Ranking minibinder variants against dihydroorotate dehydrogenase

Target, dihydroorotate dehydrogenase from Devosia: MATPEFIYKVASREIYEASLAAGHFVGQPIDLKDGYIHFSSAPQLGETIRLYFAGLSDQVLFQVPTAPLGETLRWEASRGGDLFPHLFATLPMAAVSNMARLDVPADGVATLPDWVK

Starting binder: SMEDAMREFEIKTLITLVRAIEKILQEYPGKLPEAVRVLLTVIMVPLMIQGMELMARLRRRRAARGEPEPPPDSTGRQ

Backbone model:
Amino acid sequence: MATPEFIYKVASREIYEASLAAGHFVGQPIDLKDGYIHFSSAPQLGETIRLYFAGLSDQVLFQVPTAPLGETLRWEASRGGDLFPHLFATLPMAAVSNMARLDVPADGVATLPDWVK
Amino acid sequence: SMEDAMREFEIKTLITLVRAIEKILQEYPGKLPEAVRVLLTVIMVPLMIQGMELMARLRRRRAARGEPEPPPDSTGRQ
Repeated sequence: MATPEFIYKVASREIYEASLAAGHFVGQPIDLKDGYIHFSSAPQLGETIRLYFAGLSDQVLFQVPTAPLGETLRWEASRGGDLFPHLFATLPMAAVSNMARLDVPADGVATLPDWVK
Repeated sequence: SMEDAMREFEIKTLITLVRAIEKILQEYPGKLPEAVRVLLTVIMVPLMIQGMELMARLRRRRAARGEPEPPPDSTGRQ
């Protein structure tokens, strides 16, 4: 079973811009709580947005290639038993390969860019 | 060890502060004045950076001792 080529994260525009200024992704509070950066694969992203981002405007969706992350990226069982990508390292913002602004409707169903695969 | 326990308390305190800020930011989307949203983010960012570094250090110390990682409290959110 092949590792997905890309993983995805949604964060507020404020956090994304602060991360650009700092040079590394600042993180979301859930990342601090668990001690690693939570990501989603492309098939997981829709549900993540529906569950946690419904009704939030002014978000940023960004893409990170998995290959350069090496062993710091672990795929671990989470709620529902599915494997989710967890990054046990600082994420330099230079690693981001794509980004798009995202407004999530109240029902949580967002239109995703074509590059989410 | 006692030092590890103090670091865990410090980390839990940072998590509590940051999640309180997150709750305010997430429950009032678009309703907070921009200056308030920016101020809360400015406060949260250094707490996040400090907390992530402390957590990474604690995780490395546990791994060096062969201790298992505690299971995460949360889901595969995001």

All structures and binding effects here are computed, and only experiments could confirm them.

1. What do M44->F and T75->K do to the starting binder? Its M44, in helix 2, grazes target I15 and P29, while its loop residue T75 has no steady partner. Prediction: The mutant ranks far lower. It cannot be placed reliably on the target, so the cause is unclear.

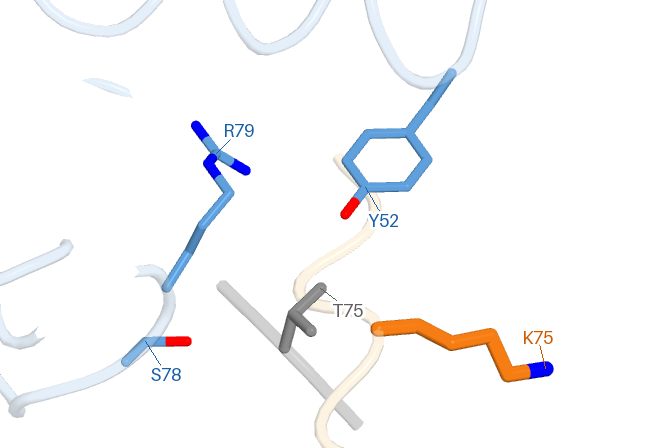
Binder T75->K, with the old side chain in gray, the new in orange, and target Y52, S78 and R79 in blue. Throughout, dashed lines are the polar contacts of just the one model drawn; the text follows the consensus of the predictions, so the two can differ.

2. How does the binder respond to R59->E and D73->I? R59 in helix 2 rests on target F88, and D73 in the loop forms a salt bridge with target K33. Prediction: Binding is expected to be much worse. No dependable pose emerges to show which change of charge matters.

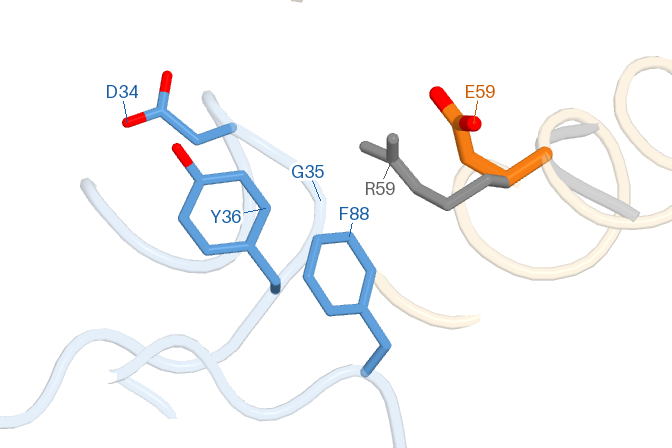
Binder R59->E, laid onto the earlier pose, near target D34, Y36 and F88.

3. What if helix 2 takes M48->Y and G51->A? Binder M48 lies against target G27, Q28, P29 and L32, and binder G51 just reaches that leucine. Prediction: This pair ranks far below the current lead, with no trustworthy pose. A rigid ring may fit poorly where flexible methionine sat, though the alanine could also contribute.

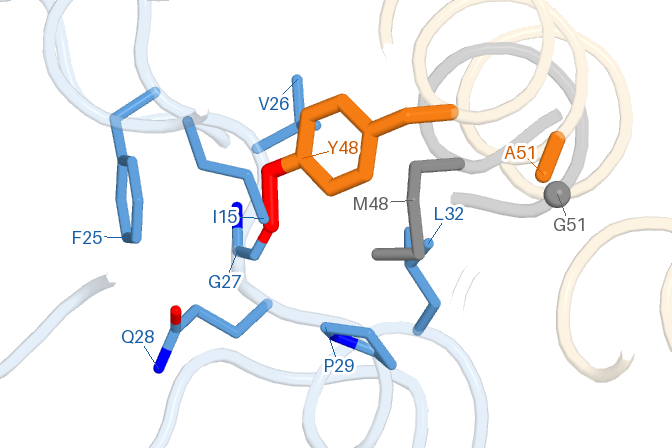
Binder M48->Y and G51->A beside target G27, Q28, P29 and L32.

4. What follows from M55->A and R77->Q? M55 in helix 2 covers target G35, while R77 in the loop meets target Y52 and makes a backbone hydrogen bond to target H38. Prediction: The mutant ranks lower, and its placement is too uncertain to explain why.

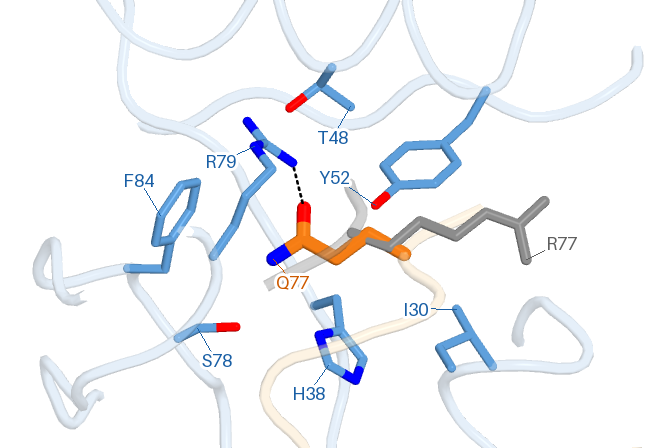
Binder R77->Q near target I30, H38 and Y52.

5. How do the loop replacements T75->W and Q78->K fare? Binder T75 lacks a stable contact, whereas Q78 sits against target K9, T48 and F53. Prediction: The rank hardly moves, and the current lead stays. The tryptophan only brushes target K33 and D34, and the lysine target Y52. The original glutamine contacts therefore seem dispensable here.

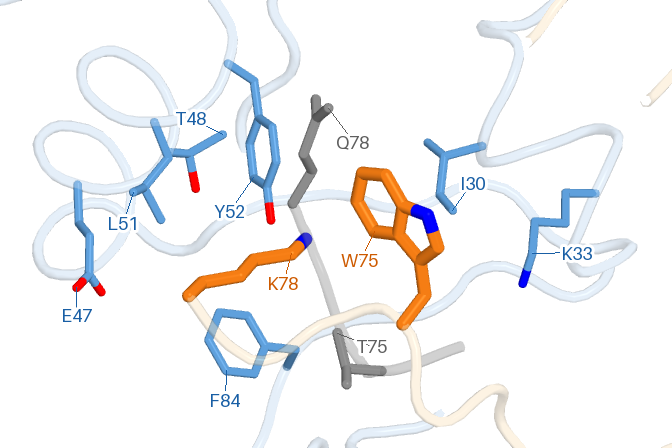
Binder Q78->K and T75->W near target K33, T48 and Y52, with the old binder laid onto the new pose.

6. What happens with A56->I and D73->K? A56 in helix 2 has no regular partner, and D73 in the loop pairs with target K33. Prediction: The mutant ranks far higher and becomes the current lead. I56 packs against target F88 and A89, K73 lies along target D34, and helix 2 gains contacts with target I15, H24 and V26. Added hydrophobic surface and a positive charge near an acid could both help, but their shares cannot be separated.

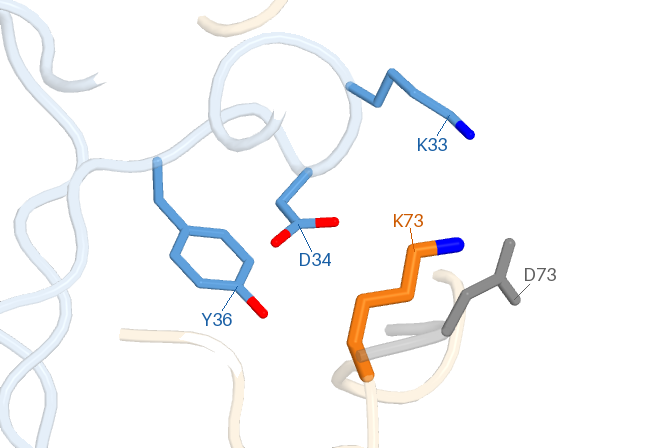
Binder D73->K beside target K33, D34 and Y36.

7. Where do V42->A and R77->Q leave the design? V42 in helix 2 skims target A18, while R77 contacts target I30 and Y52 and makes a backbone hydrogen bond to target H38. Prediction: It is predicted to bind better, and both replacements are kept. A42 still skims the same alanine, Q77 settles against target Y52 and F53, and binder S74 and T75 gain hydrogen bonds to target S78 and D34, respectively. The shorter, neutral glutamine may let this version of the loop sit more closely.

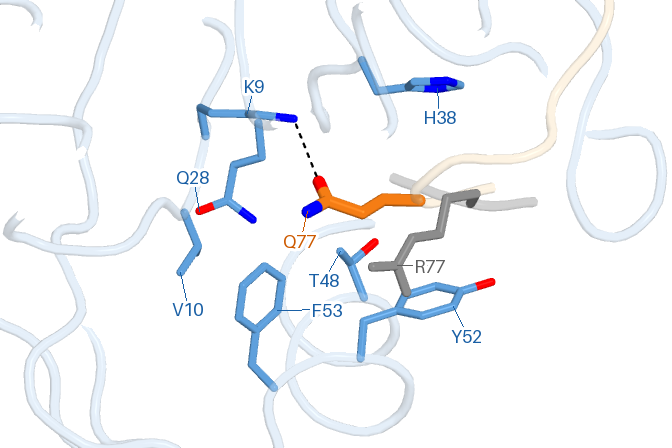
Binder R77->Q among target H38, Y52 and F53.

8. What is the effect of E34->I and M48->V in helix 2? E34 forms a salt bridge with target R13, and M48 spans target V26, Q28, P29 and L32. Prediction: The ranking drops sharply. I34 finds no lasting contact, V48 misses target V26 and L32, and binder R37 loses its salt bridge to target E14. Lost charge pairing and shorter reach are both plausible causes.

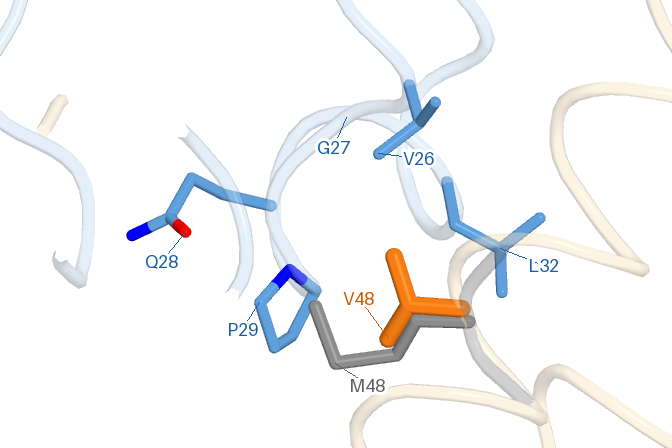
Binder M48->V near target V26, P29 and L32, with the old binder laid onto the new pose.

9. What about R19->D with M55->A? R19 in helix 1 lightly touches target I30 and K33, and M55 leans on target L32 and G35. Prediction: This mutant ranks higher and takes over as the current lead. D19 forms a salt bridge with target K33, which binder I15 now also contacts, while A55 only grazes target G35. Facing a lysine with an acid probably helps, although the alanine's part is not isolated.

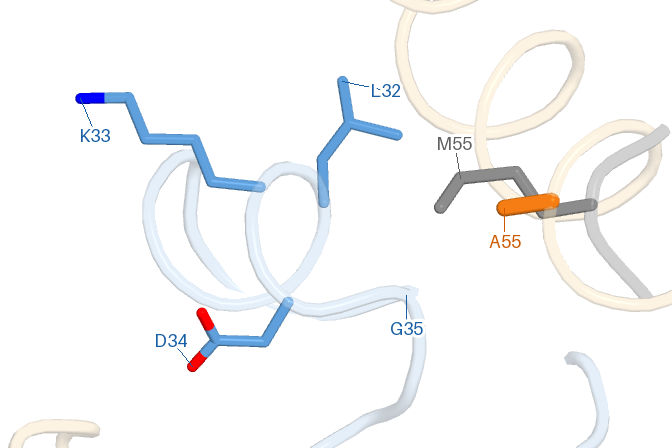
Binder M55->A beside target L32 and G35.

10. How do two aromatic replacements, I15->F and M44->F, compare? Binder I15 in helix 1 contacts target L32 and K33, and binder M44 contacts target I15 and P29. Prediction: Modelled binding is worse. F15 shifts to target P29 and K33 and F44 keeps the methionine's partners, but binder T41 loses target E14 and I15. The rings may hold neighboring side chains off the surface.

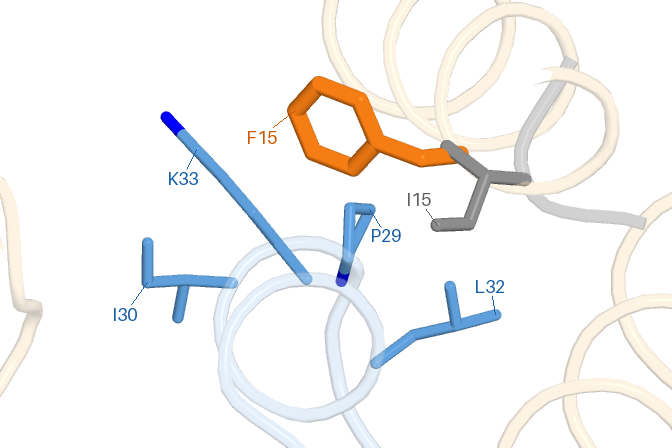
Binder I15->F near target P29, L32 and K33.

11. What comes of adding loop charges through S74->D and G76->R? S74 sits loosely by target Y52, S78 and R79, and G76 by target I30, D34, H38 and Y52. Prediction: The mutant is about level with the current lead and is not kept. Both new side chains touch the target only faintly, which may be why they matter little.

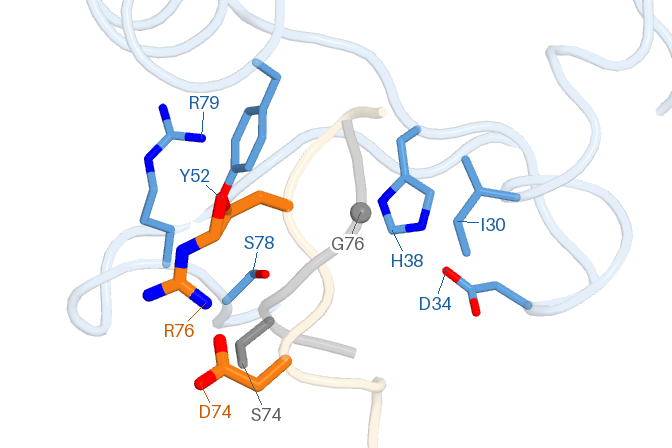
Binder G76->R and S74->D near target Y52, S78 and R79.

12. Do I56->L and Q77->M change the picture? Binder I56 rests against target F88 and A89, and Q77 against target I30, Y52 and F53. Prediction: Expected binding is essentially unchanged, so the current lead stands. Both new residues keep the same partners, suggesting that these sites accept side chains of similar size.

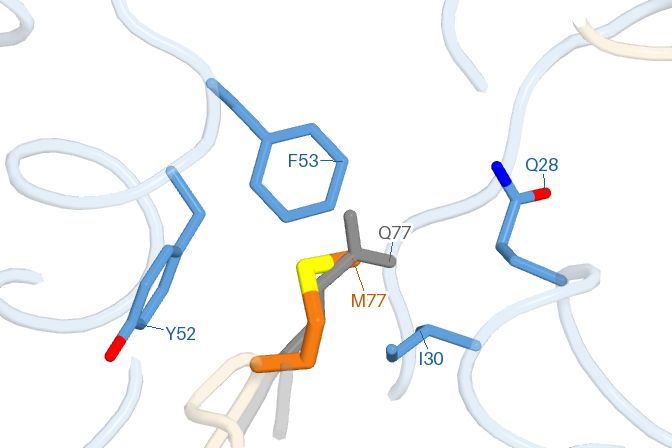
Binder Q77->M beside target I30, Y52 and F53.

13. How does V18->I combine with R37->Y? V18 in helix 1 meets target P29 and L32, and R37 in helix 2 forms a salt bridge with target E14. Prediction: The combination ranks much lower. I18 retains only target P29, and Y37 has no consistent contact. A neutral ring cannot replace the charge pair, a likely cost, but the larger isoleucine may also disturb packing.

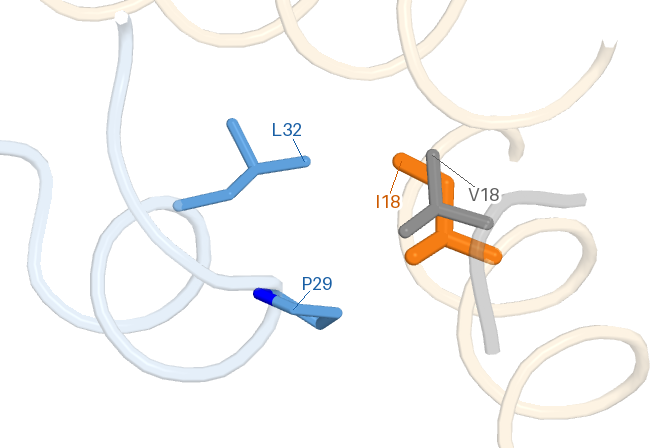
Binder V18->I next to target P29 and L32.

14. What results from D19->Q and M52->I? D19 pairs with target K33, while M52 in helix 2 reaches target V26, D31, L32, G35 and Y36. Prediction: The mutant is predicted to bind far worse. Q19 gives up the salt bridge, and I52 keeps only target V26 and D31. Branched isoleucine seems to lack methionine's reach, though either loss could drive the result.

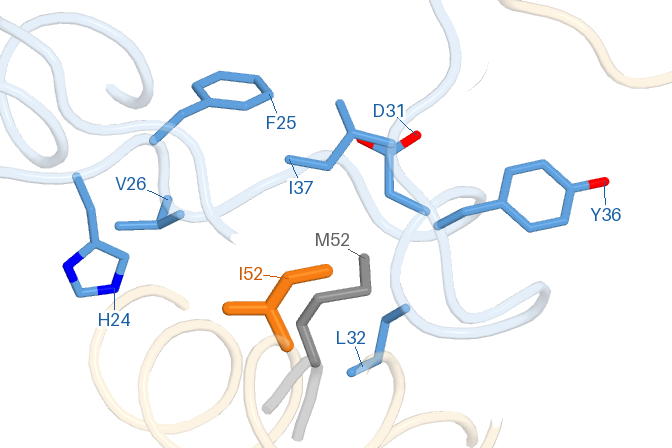
Binder M52->I among target V26, D31, L32 and Y36.

15. And if M52->I comes with R37->E instead? Binder M52 stretches from target V26 to Y36, and binder R37 pairs with target E14. Prediction: This too ranks far lower. I52 holds only target D31, and E37 makes no steady contact, perhaps repelled by target E14. Neither replacement is tested alone.

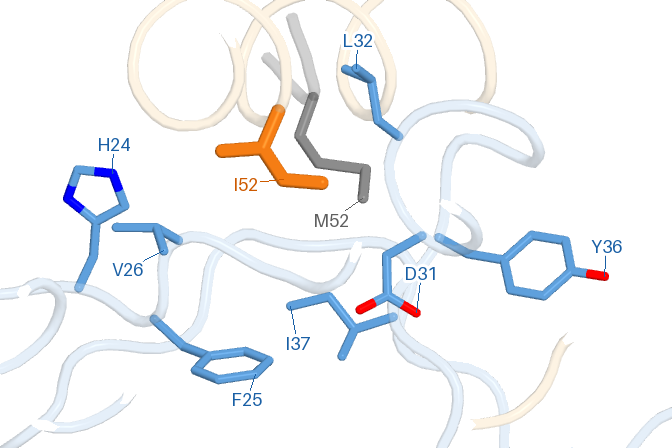
Binder M52->I with target H24, V26, D31 and L32.

16. What do G51->Y and G76->L bring? G51 in helix 2 just meets target L32, and G76 in the loop lightly touches target I30, D34, H38 and Y52. Prediction: The mutant ranks lower. Y51 lies against target L32 and hydrogen bonds to its backbone, but L76 only brushes target Y52, and binder K73 loses its backbone hydrogen bond to target Y36. Bulk in place of glycine may displace nearby contacts.

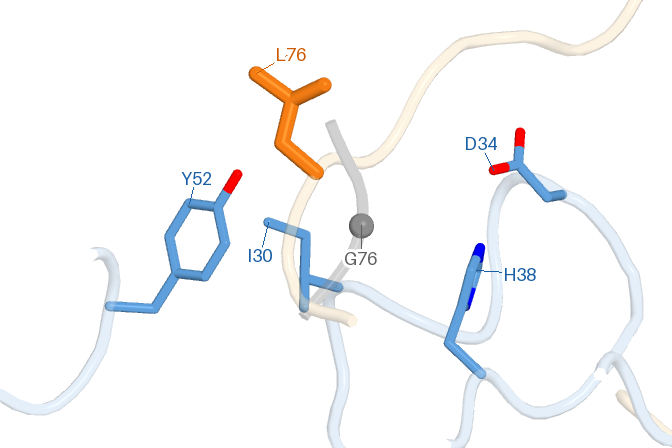
Binder G76->L near target I30, D34, H38 and Y52.

The best design overall is mutant 9, which carries R19->D, V42->A, M55->A, A56->I, D73->K and R77->Q. It ranks far above the start and has a confidently modelled interface.

Its sequence: SMEDAMREFEIKTLITLVDAIEKILQEYPGKLPEAVRVLLTAIMVPLMIQGMELAIRLRRRRAARGEPEPPPKSTGQQ

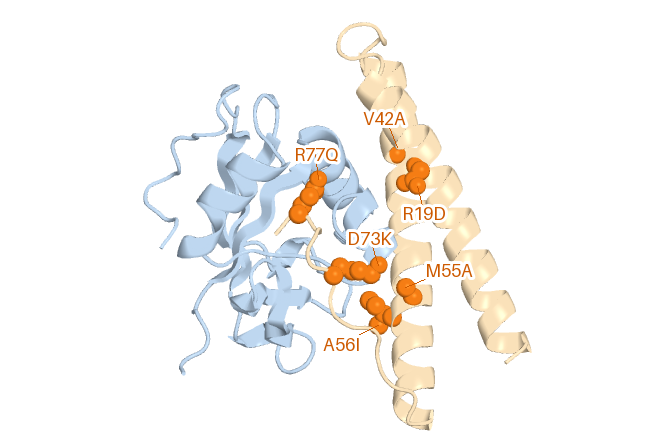
The final complex, with the target in pale blue, the binder in pale orange and side chains changed from the start as orange spheres.

The predictions favor a nonaromatic, hydrophobic center, with binder I15, V18, M44, M48 and M52 gathered around target P29 and L32. Long, flexible methionines appear to suit binder positions 48 and 52, while isoleucine or leucine at 56 covers target F88 and A89. Around this center they favor complementary charges: an acid at binder 19 for target K33, arginine at 37 for target E14, and lysine at 73 beside target D34. In the binder's loop, glutamine or methionine at 77 fits against target Y52 and F53.

The predictions disfavor mutants that put aromatic rings at binder 15, 44, 48 or 51, shorten M48 or M52, or break the salt bridges made by the binder's helices. Because every replacement comes paired with another, these preferences are inferences, and context matters: M55->A and R77->Q rank lower together in the starting binder, yet both belong to the best design.